The target is the ribonuclease VapC from Acidobacteriota: MKGYLLDTNVVSELRKGDRGNRKLAEWYRQRAKRELFLSVITLAEIRRGIALIQRRDPLQAAVLERWCETLQTEFGRVGHLLPVAPAEASVWGGLMALRTLPILDAFLAATARTHQLTLVTRNEEDFAGLPIDLVNPFA

The starting minibinder is: KKKKKSEDDEDNPFHFRFRAGDFLDILFGGDPDPDPDDQRFVLREFKREFPDEDAIDEDDAVKFARKVKKLLAAR

The two are predicted to dock like this:
């Protein structure tokens, strides 16, 4: 069964619904929900964004918190919210030895490789040359 | 041809739709003992503003939460 790990930008764009990128929306419509995975890294990036706005716009933060809790619950319940475990750490070390990249991107790549998932990203060049499968539904 | 309604995306966790009860968590989640009259007011206000909808999108949710917070403060 094919599986797709969504990067944070893809998740953020999907949140927009009908206002989002049309090519991504069409790609998403063609996917079975059981094919989609999230990393705890994406959850962490979302929660960092919520924390950054908490002081200036606590109602916006609370609305986003509700959304984030829904993602966590739905993907966690079916085992599709992937952790960073020792297997990912080992893969991460190998990837970073091949090519230095931002720490969080390297963990997304390591998660995708560990679970044999295709990484879904708008910025496929950020991962070029790594031993992972990529798709850019924005192109 | 007429496109299908967004009903096919009803369980889309990325584009979350907010129900009246969600606003109890949004407005009172930090309060260990929120006033039941305030909670009932929020639920009634949701039905008044969105009488034909069970759930609303994020943009409407933020606007609604801000409006109701001001109304609660004025009570």
């Amino acid at each position: 069964m094919k599986g797709y790990l969504l990067d944070t930008n893809v998740v953020s764009e999907l949140r927009k619904g009908d206002r989002g990128n049309r090519k991504l929306a069409e790609w998403y419509r063609q996917r079975a929900k059981r094919e989609l995975f999230l990393s705890v890294i994406t959850l962490a990036e979302i929660r960092r964004g919520i924390a950054l706005i908490q002081r200036r716009d606590p109602l916006q933060a609370a609305v986003l918190e509700r959304w984030c809790e829904t993602l966590q619950t739905e993907f966690g319940r079916v085992g599709h919210l992937l952790p960073v475990a020792p297997a990912e750490a080992s893969v991460w070390g190998g990837l970073m030895a091949l090519r230095t990249l931002p720490i969080l991107d390297a963990f997304l790549a390591a998660t995708a490789r560990t679970h044999q998932l295709t990484l879904v990203t708008r910025n496929e060049e950020d991962f070029a040359g790594l031993p992972i499968d990529l798709v850019n539904p924005f192109a | 041809k007429k496109k299908k309604k967004s009903e096919d995306d009803e369980d889309n966790p990325f584009h979350f739709r907010f129900r009246a009860g969600d606003f109890l968590d949004i407005l009172f989640g930090g309060d260990p003992d929120p006033d039941p009259d305030d909670q009932r007011f929020v639920l009634r206000e949701f039905k008044r503003e969105f009488p034909d909808e069970d759930a609303i999108d994020e943009d409407d949710a933020v606007k609604f939460a801000r409006k109701v917070k001001k109304l609660l403060a004025a009570r």

All structures here are computed, and every statement about binding is a prediction drawn from them, not a measurement.

## Mutant 1: F18R

The binder's F18, in a loop, lies against target V63 and R66. With arginine there, predicted binding is greatly reduced. R18 hydrogen-bonds to the target V63 backbone but loses the packing, and its positive charge probably sits poorly beside target R66.

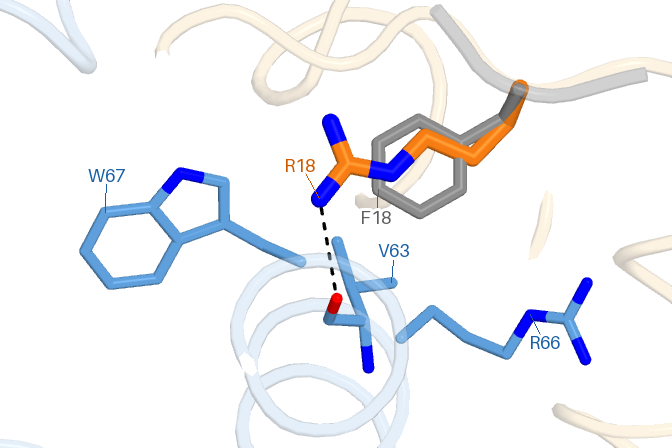
F18R near target V63, R66 and W67, with the old side chain gray, the new one orange and target residues blue. The close-ups each come from a single predicted structure, whose polar contacts are dashed; the description keeps to bonds found in a majority of the models.

## Mutant 2: P13V and A61V

Loop residue P13 rests on target E74 and F75 and hydrogen-bonds through its backbone to W67; A61, in the binder's third helix, only grazes target V63. The mutant is predicted to bind more weakly. V13 turns toward target Y28 and K33, keeping F75, while V61 adds no packing. Either swap could be responsible.

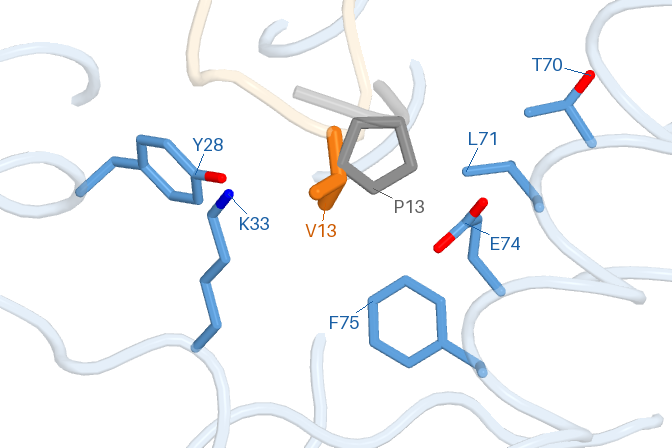
P13V among target Y28, K33, E74 and F75.

## Mutant 3: N12D and F14I

In the same loop, N12 hydrogen-bonds to target Y28, and F14 fills a hydrophobic pocket formed by target L6, V11, L14, Y28, L38, L71 and F75. Predicted binding is improved, and this becomes the parent sequence. D12 keeps the Y28 bond. I14 reaches less deeply, retaining target L14, Y28, L71, F75 and a backbone bond to W67. The pocket apparently does not need a ring, though the contacts do not explain the gain or assign it to either swap.

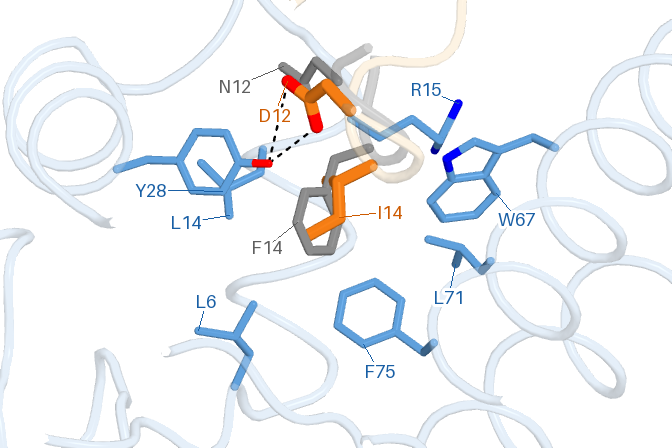
F14I and N12D with target L14, Y28, W67, L71 and F75.

## Mutant 4: E58D

E58, in the third helix, forms a salt bridge with target R15 and a hydrogen bond with Q60. Shortening it leaves predicted binding essentially unchanged, so the parent sequence stays. D58 keeps the bridge but loses target Q60, suggesting that this hydrogen bond is dispensable.

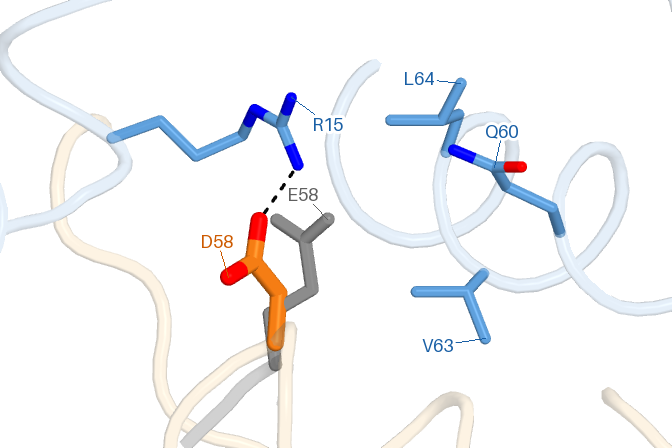
E58D beside target R15 and Q60.

## Mutant 5: I26K

From the binder's first helix, I26 packs against target A62 and V63. The lysine mutant is predicted to bind far more weakly. K26 finds no lasting partner, and the binder's F16 and D22 also lose some packing. A charged, flexible chain is probably a poor cover for this nonpolar patch.

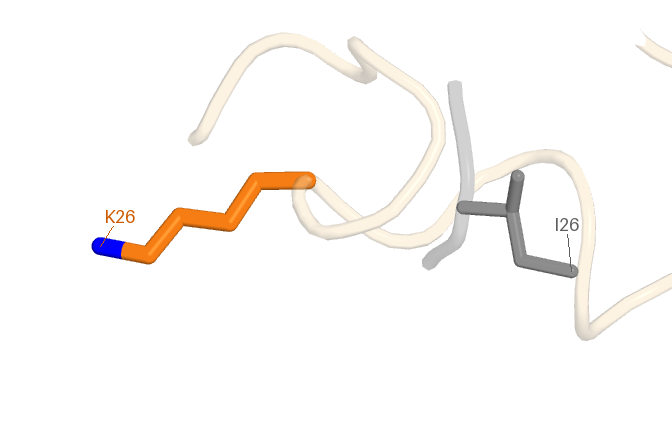
I26K, with the old binder laid onto the new pose and no target residue close enough to draw.

## Mutant 6: F18N and A65S

These swaps replace the ring on target V63 and R66 and a third-helix alanine that just brushes target L59. They are predicted to destabilize the complex severely. N18 hardly reaches its partners, while S65 is as peripheral as the alanine. The missing ring is the likelier cause, in line with F18R.

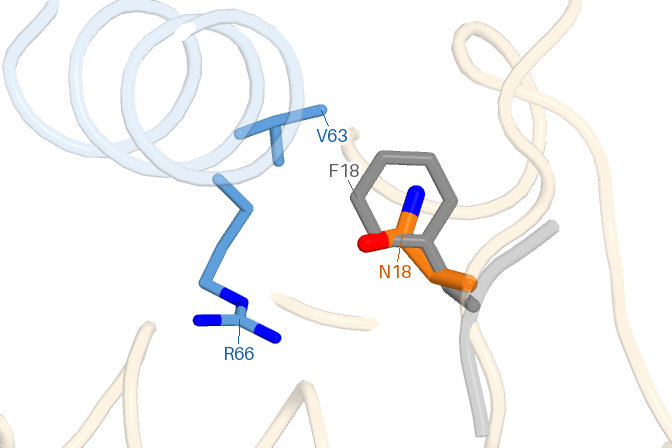
F18N beside target V63 and R66.

## Mutant 7: D22K and E58W

Both original residues form salt bridges: D22, in the first helix, with target R66, and E58 with target R15. Predicted binding is reduced. K22 makes no stable contact, whereas W58 spreads over target R15, V63, L64 and W67. That added packing apparently fails to offset the lost charge pairs, although the swaps' effects cannot be separated.

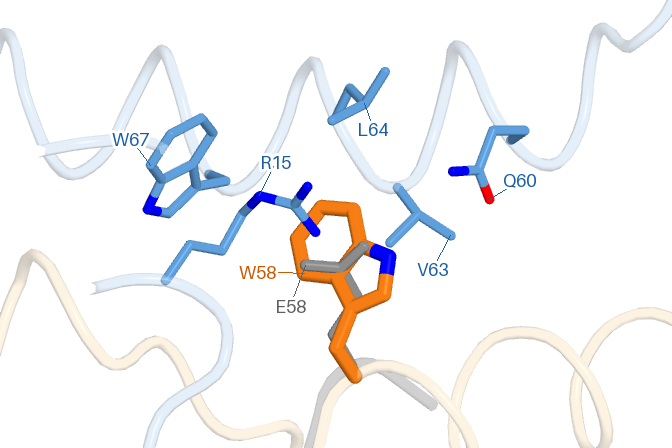
E58W among target R15, V63, L64 and W67.

## Mutant 8: F18K and E58N

Here lysine replaces the ring on target V63 and R66, and a neutral amide replaces the acid paired with target R15. The mutant is predicted to bind much more weakly. No reliable pose emerges, so its contacts cannot be read, but losing a ring and a salt bridge together is a plausible cause.

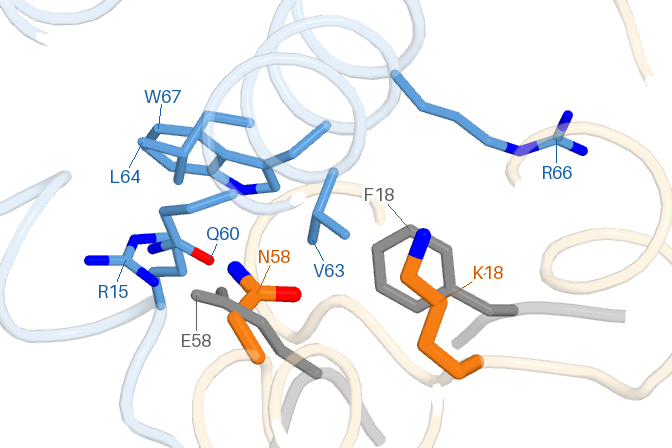
E58N and F18K with target R15, Q60, V63 and R66.

## Mutant 9: D12L

D12 leans on target Y28 and hydrogen-bonds to it. Leucine makes no real difference to predicted binding and is not kept. L12 bonds to Y28 through its backbone and packs against target K33, E74, F75 and V78, while the binder's P13 loses its bond to target W67. The loop seems to trade one set of contacts for a comparable one.

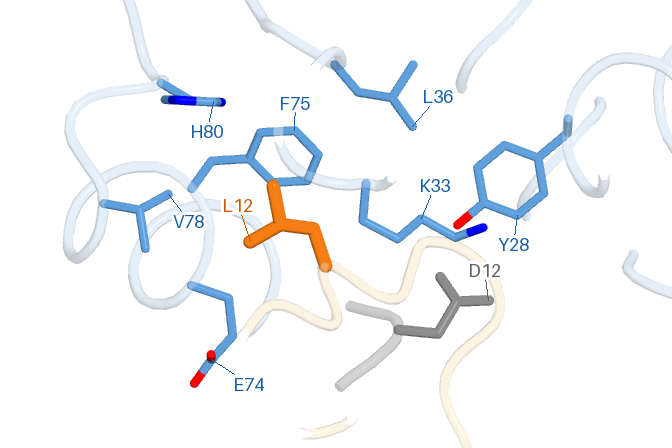
D12L among target Y28, K33, E74, F75 and V78.

## Mutant 10: P13R and R66Y

In the parent sequence, P13 lies on target T70, L71, E74 and F75, and the binder's own R66, in the third helix, pairs with target D57. Predicted binding falls sharply. The pose shifts, leaving R13 skimming target Y28, R29, R31 and K33, while Y66 hydrogen-bonds to target D57 and packs on L59. Repulsion between R13 and that basic stretch may contribute, as may the lost salt bridge.

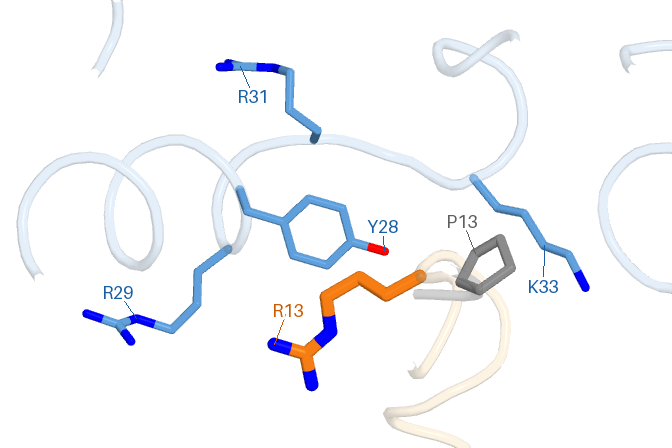
P13R near target Y28, R29, R31 and K33, with the old binder laid onto the new pose.

## Mutant 11: F18Y and I26Y

Tyrosines replace F18, on target V63 and R66, and I26, on target A62 and V63. The pair is predicted to destabilize the complex strongly. Yet Y18 keeps its packing and bonds to the target V63 backbone, and Y26 extends to target R66. The binder's D22 loses its packing on that arginine, so crowding by Y26 is possible, but the contacts do not readily explain so large a drop.

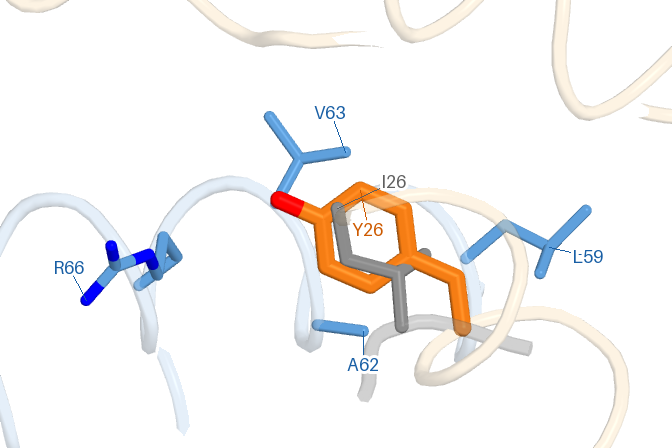
I26Y against target A62, V63 and R66.

## Mutant 12: F18L and A65S

Leucine takes the place of the ring on target V63 and R66, again with serine for the alanine near target L59. This mutant is predicted to bind more weakly. L18 holds target V63 but not R66, and S65 now touches target L59. The loss is milder than with F18N and the same serine, suggesting that hydrophobic bulk does part of the ring's job.

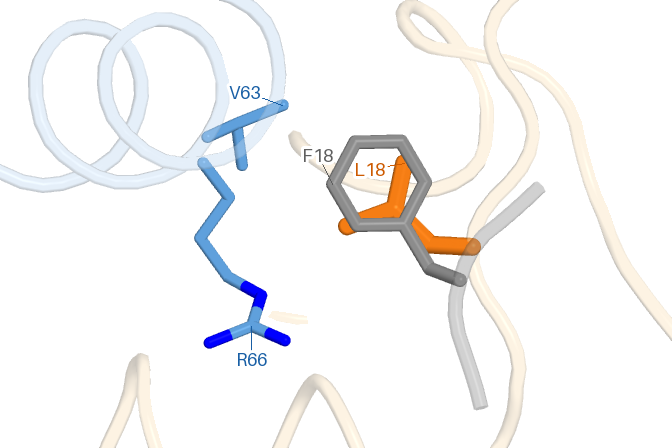
F18L beside target V63 and R66.

## Mutant 13: P13L

This swap alone removes the proline that packs on target T70, L71, E74 and F75 and bonds to W67. Predicted binding is about the same, and the parent sequence stands. L13 keeps target E74 and F75, adds K33 and moves its backbone bond to Y28. Proline is therefore not essential; a large enough nonpolar side chain seems to serve.

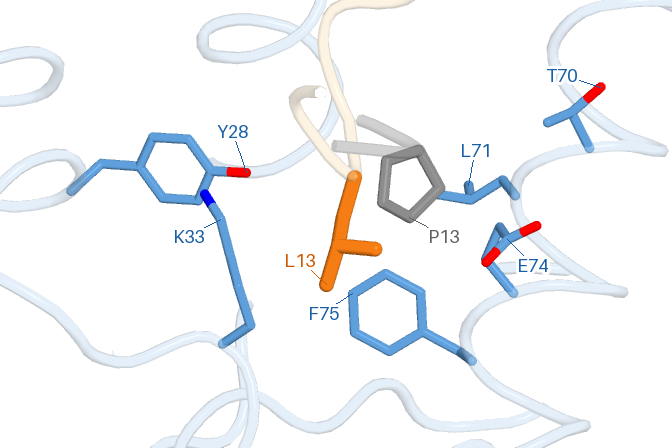
P13L among target Y28, K33, E74 and F75.

## Mutant 14: P13Q and D22Y

Glutamine replaces the proline next to target F75, and tyrosine replaces the aspartate paired with target R66. Predicted binding is greatly reduced. The model settles on no dependable pose. Lost nonpolar packing at 13 and the lost salt bridge at 22 could each contribute.

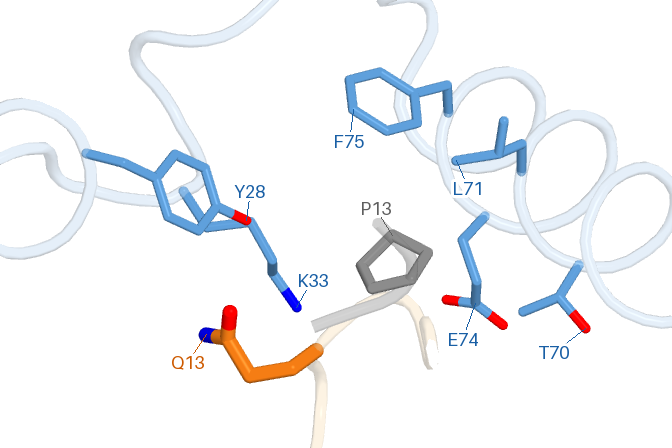
P13Q near target Y28, E74 and F75, with the variant laid onto the earlier design's pose.

## Mutant 15: D57E

The binder's D57, in the loop before its third helix, has no lasting contact with the target. The glutamate mutant is predicted to bind more tightly and becomes the parent sequence. E57 has no steady partner either, so the contacts leave the gain unexplained.

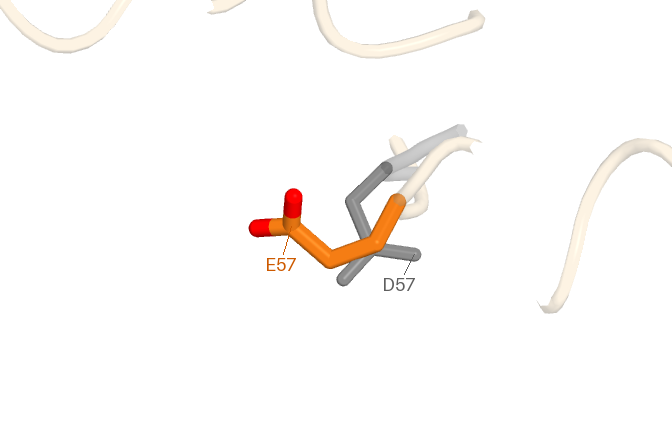
D57E, with no target residue close enough to draw.

## Mutant 16: D8G and F16N

Both positions are in the binder's loop: D8 makes no stable target contact, while F16 lies across target R66, W67 and T70. The swaps are predicted to destabilize the complex. G8 remains unengaged. N16 keeps target W67 but turns to R15, bonding backbone to backbone, and the binder's I26 leaves target A62 and V63. Losing the ring probably matters more, though it is not tested alone.

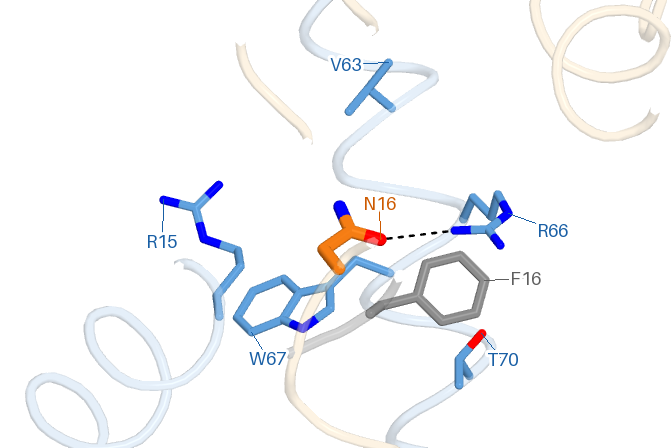
F16N among target R15, R66, W67 and T70.

## Mutant 17: D12L and V62K

Leucine again replaces the aspartate on target Y28, and lysine replaces V62, which packs on target V63 from the third helix. The result is predicted to bind far more weakly. L12 sits as before, while K62 abandons target V63 for Q60 and a salt bridge with target D57. Since D12L was neutral in the previous parent sequence, V62K is the likely cause: the new bridge seems a poor exchange for nonpolar packing.

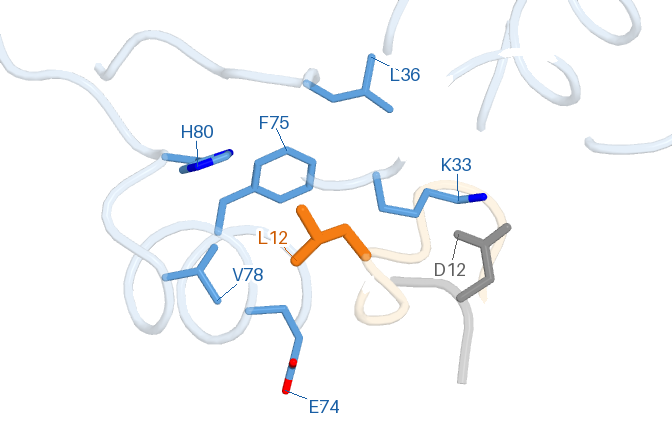
D12L near target K33, E74, F75 and V78, with the old binder laid onto the new pose.

## Mutant 18: F18Y and D59N

F18 covers target V63 and R66, and D59, in the third helix, forms a salt bridge with target R19. Predicted binding is improved, and both swaps are kept. Y18 preserves the ring's packing and adds a hydrogen bond to the target V63 backbone, while N59 scarcely reaches target R19. That added bond may explain the gain, although neither swap is isolated. The result also points to I26Y as the liability in mutant 11.

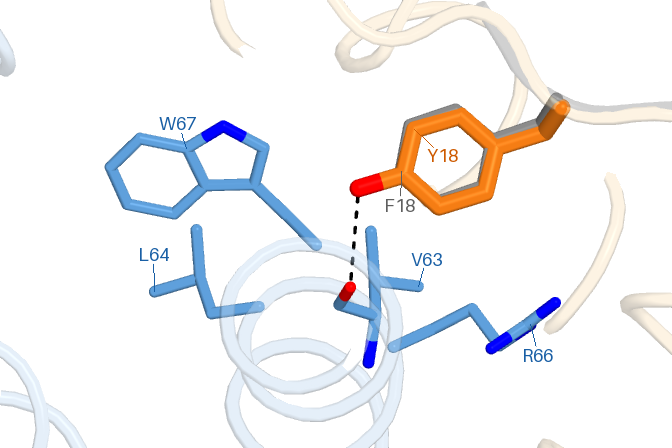
F18Y against target V63, L64, R66 and W67.

## The resulting design

The best design carries N12D, F14I, F18Y, D57E and D59N. It has a confidently modelled interface and is predicted to bind far more tightly than the starting sequence: KKKKKSEDDEDDPIHFRYRAGDFLDILFGGDPDPDPDDQRFVLREFKREFPDEDAIEENDAVKFARKVKKLLAAR

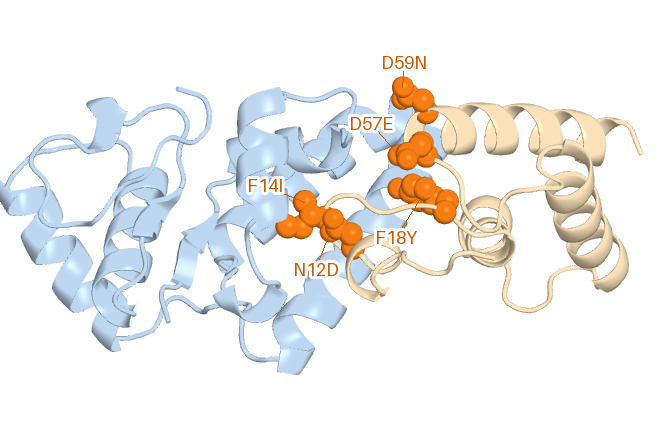
The final complex, with the target pale blue, the binder pale orange and the side chains changed from the start as orange spheres.

## What VapC wants from a binder

The predictions favor a loop that lays nonpolar side chains along the target's helices: proline or leucine at binder position 13 against target F75, isoleucine at 14 in the pocket of target L14, Y28, L71 and F75, and phenylalanine at 16 across target R66, W67 and T70. Position 18 does best with an aromatic ring over target V63 and R66, and tyrosine can add a hydrogen bond. The binder's compact I26 and V62 complete the cover on target V63.

Around this core, the favored designs keep acids at binder positions 22 and 58, facing target R66 and R15, and an arginine at 66, facing target D57. Position 12 accepts aspartate or leucine, and the salt bridge to target R19 appears expendable.

The predictions argue against positive charge at binder positions 18, 26 and 62, and probably against polar side chains at 13, asparagine in place of the rings at 16 and 18, and a bulky ring at 26. A new polar contact does not appear to repay the loss of packing on target V63.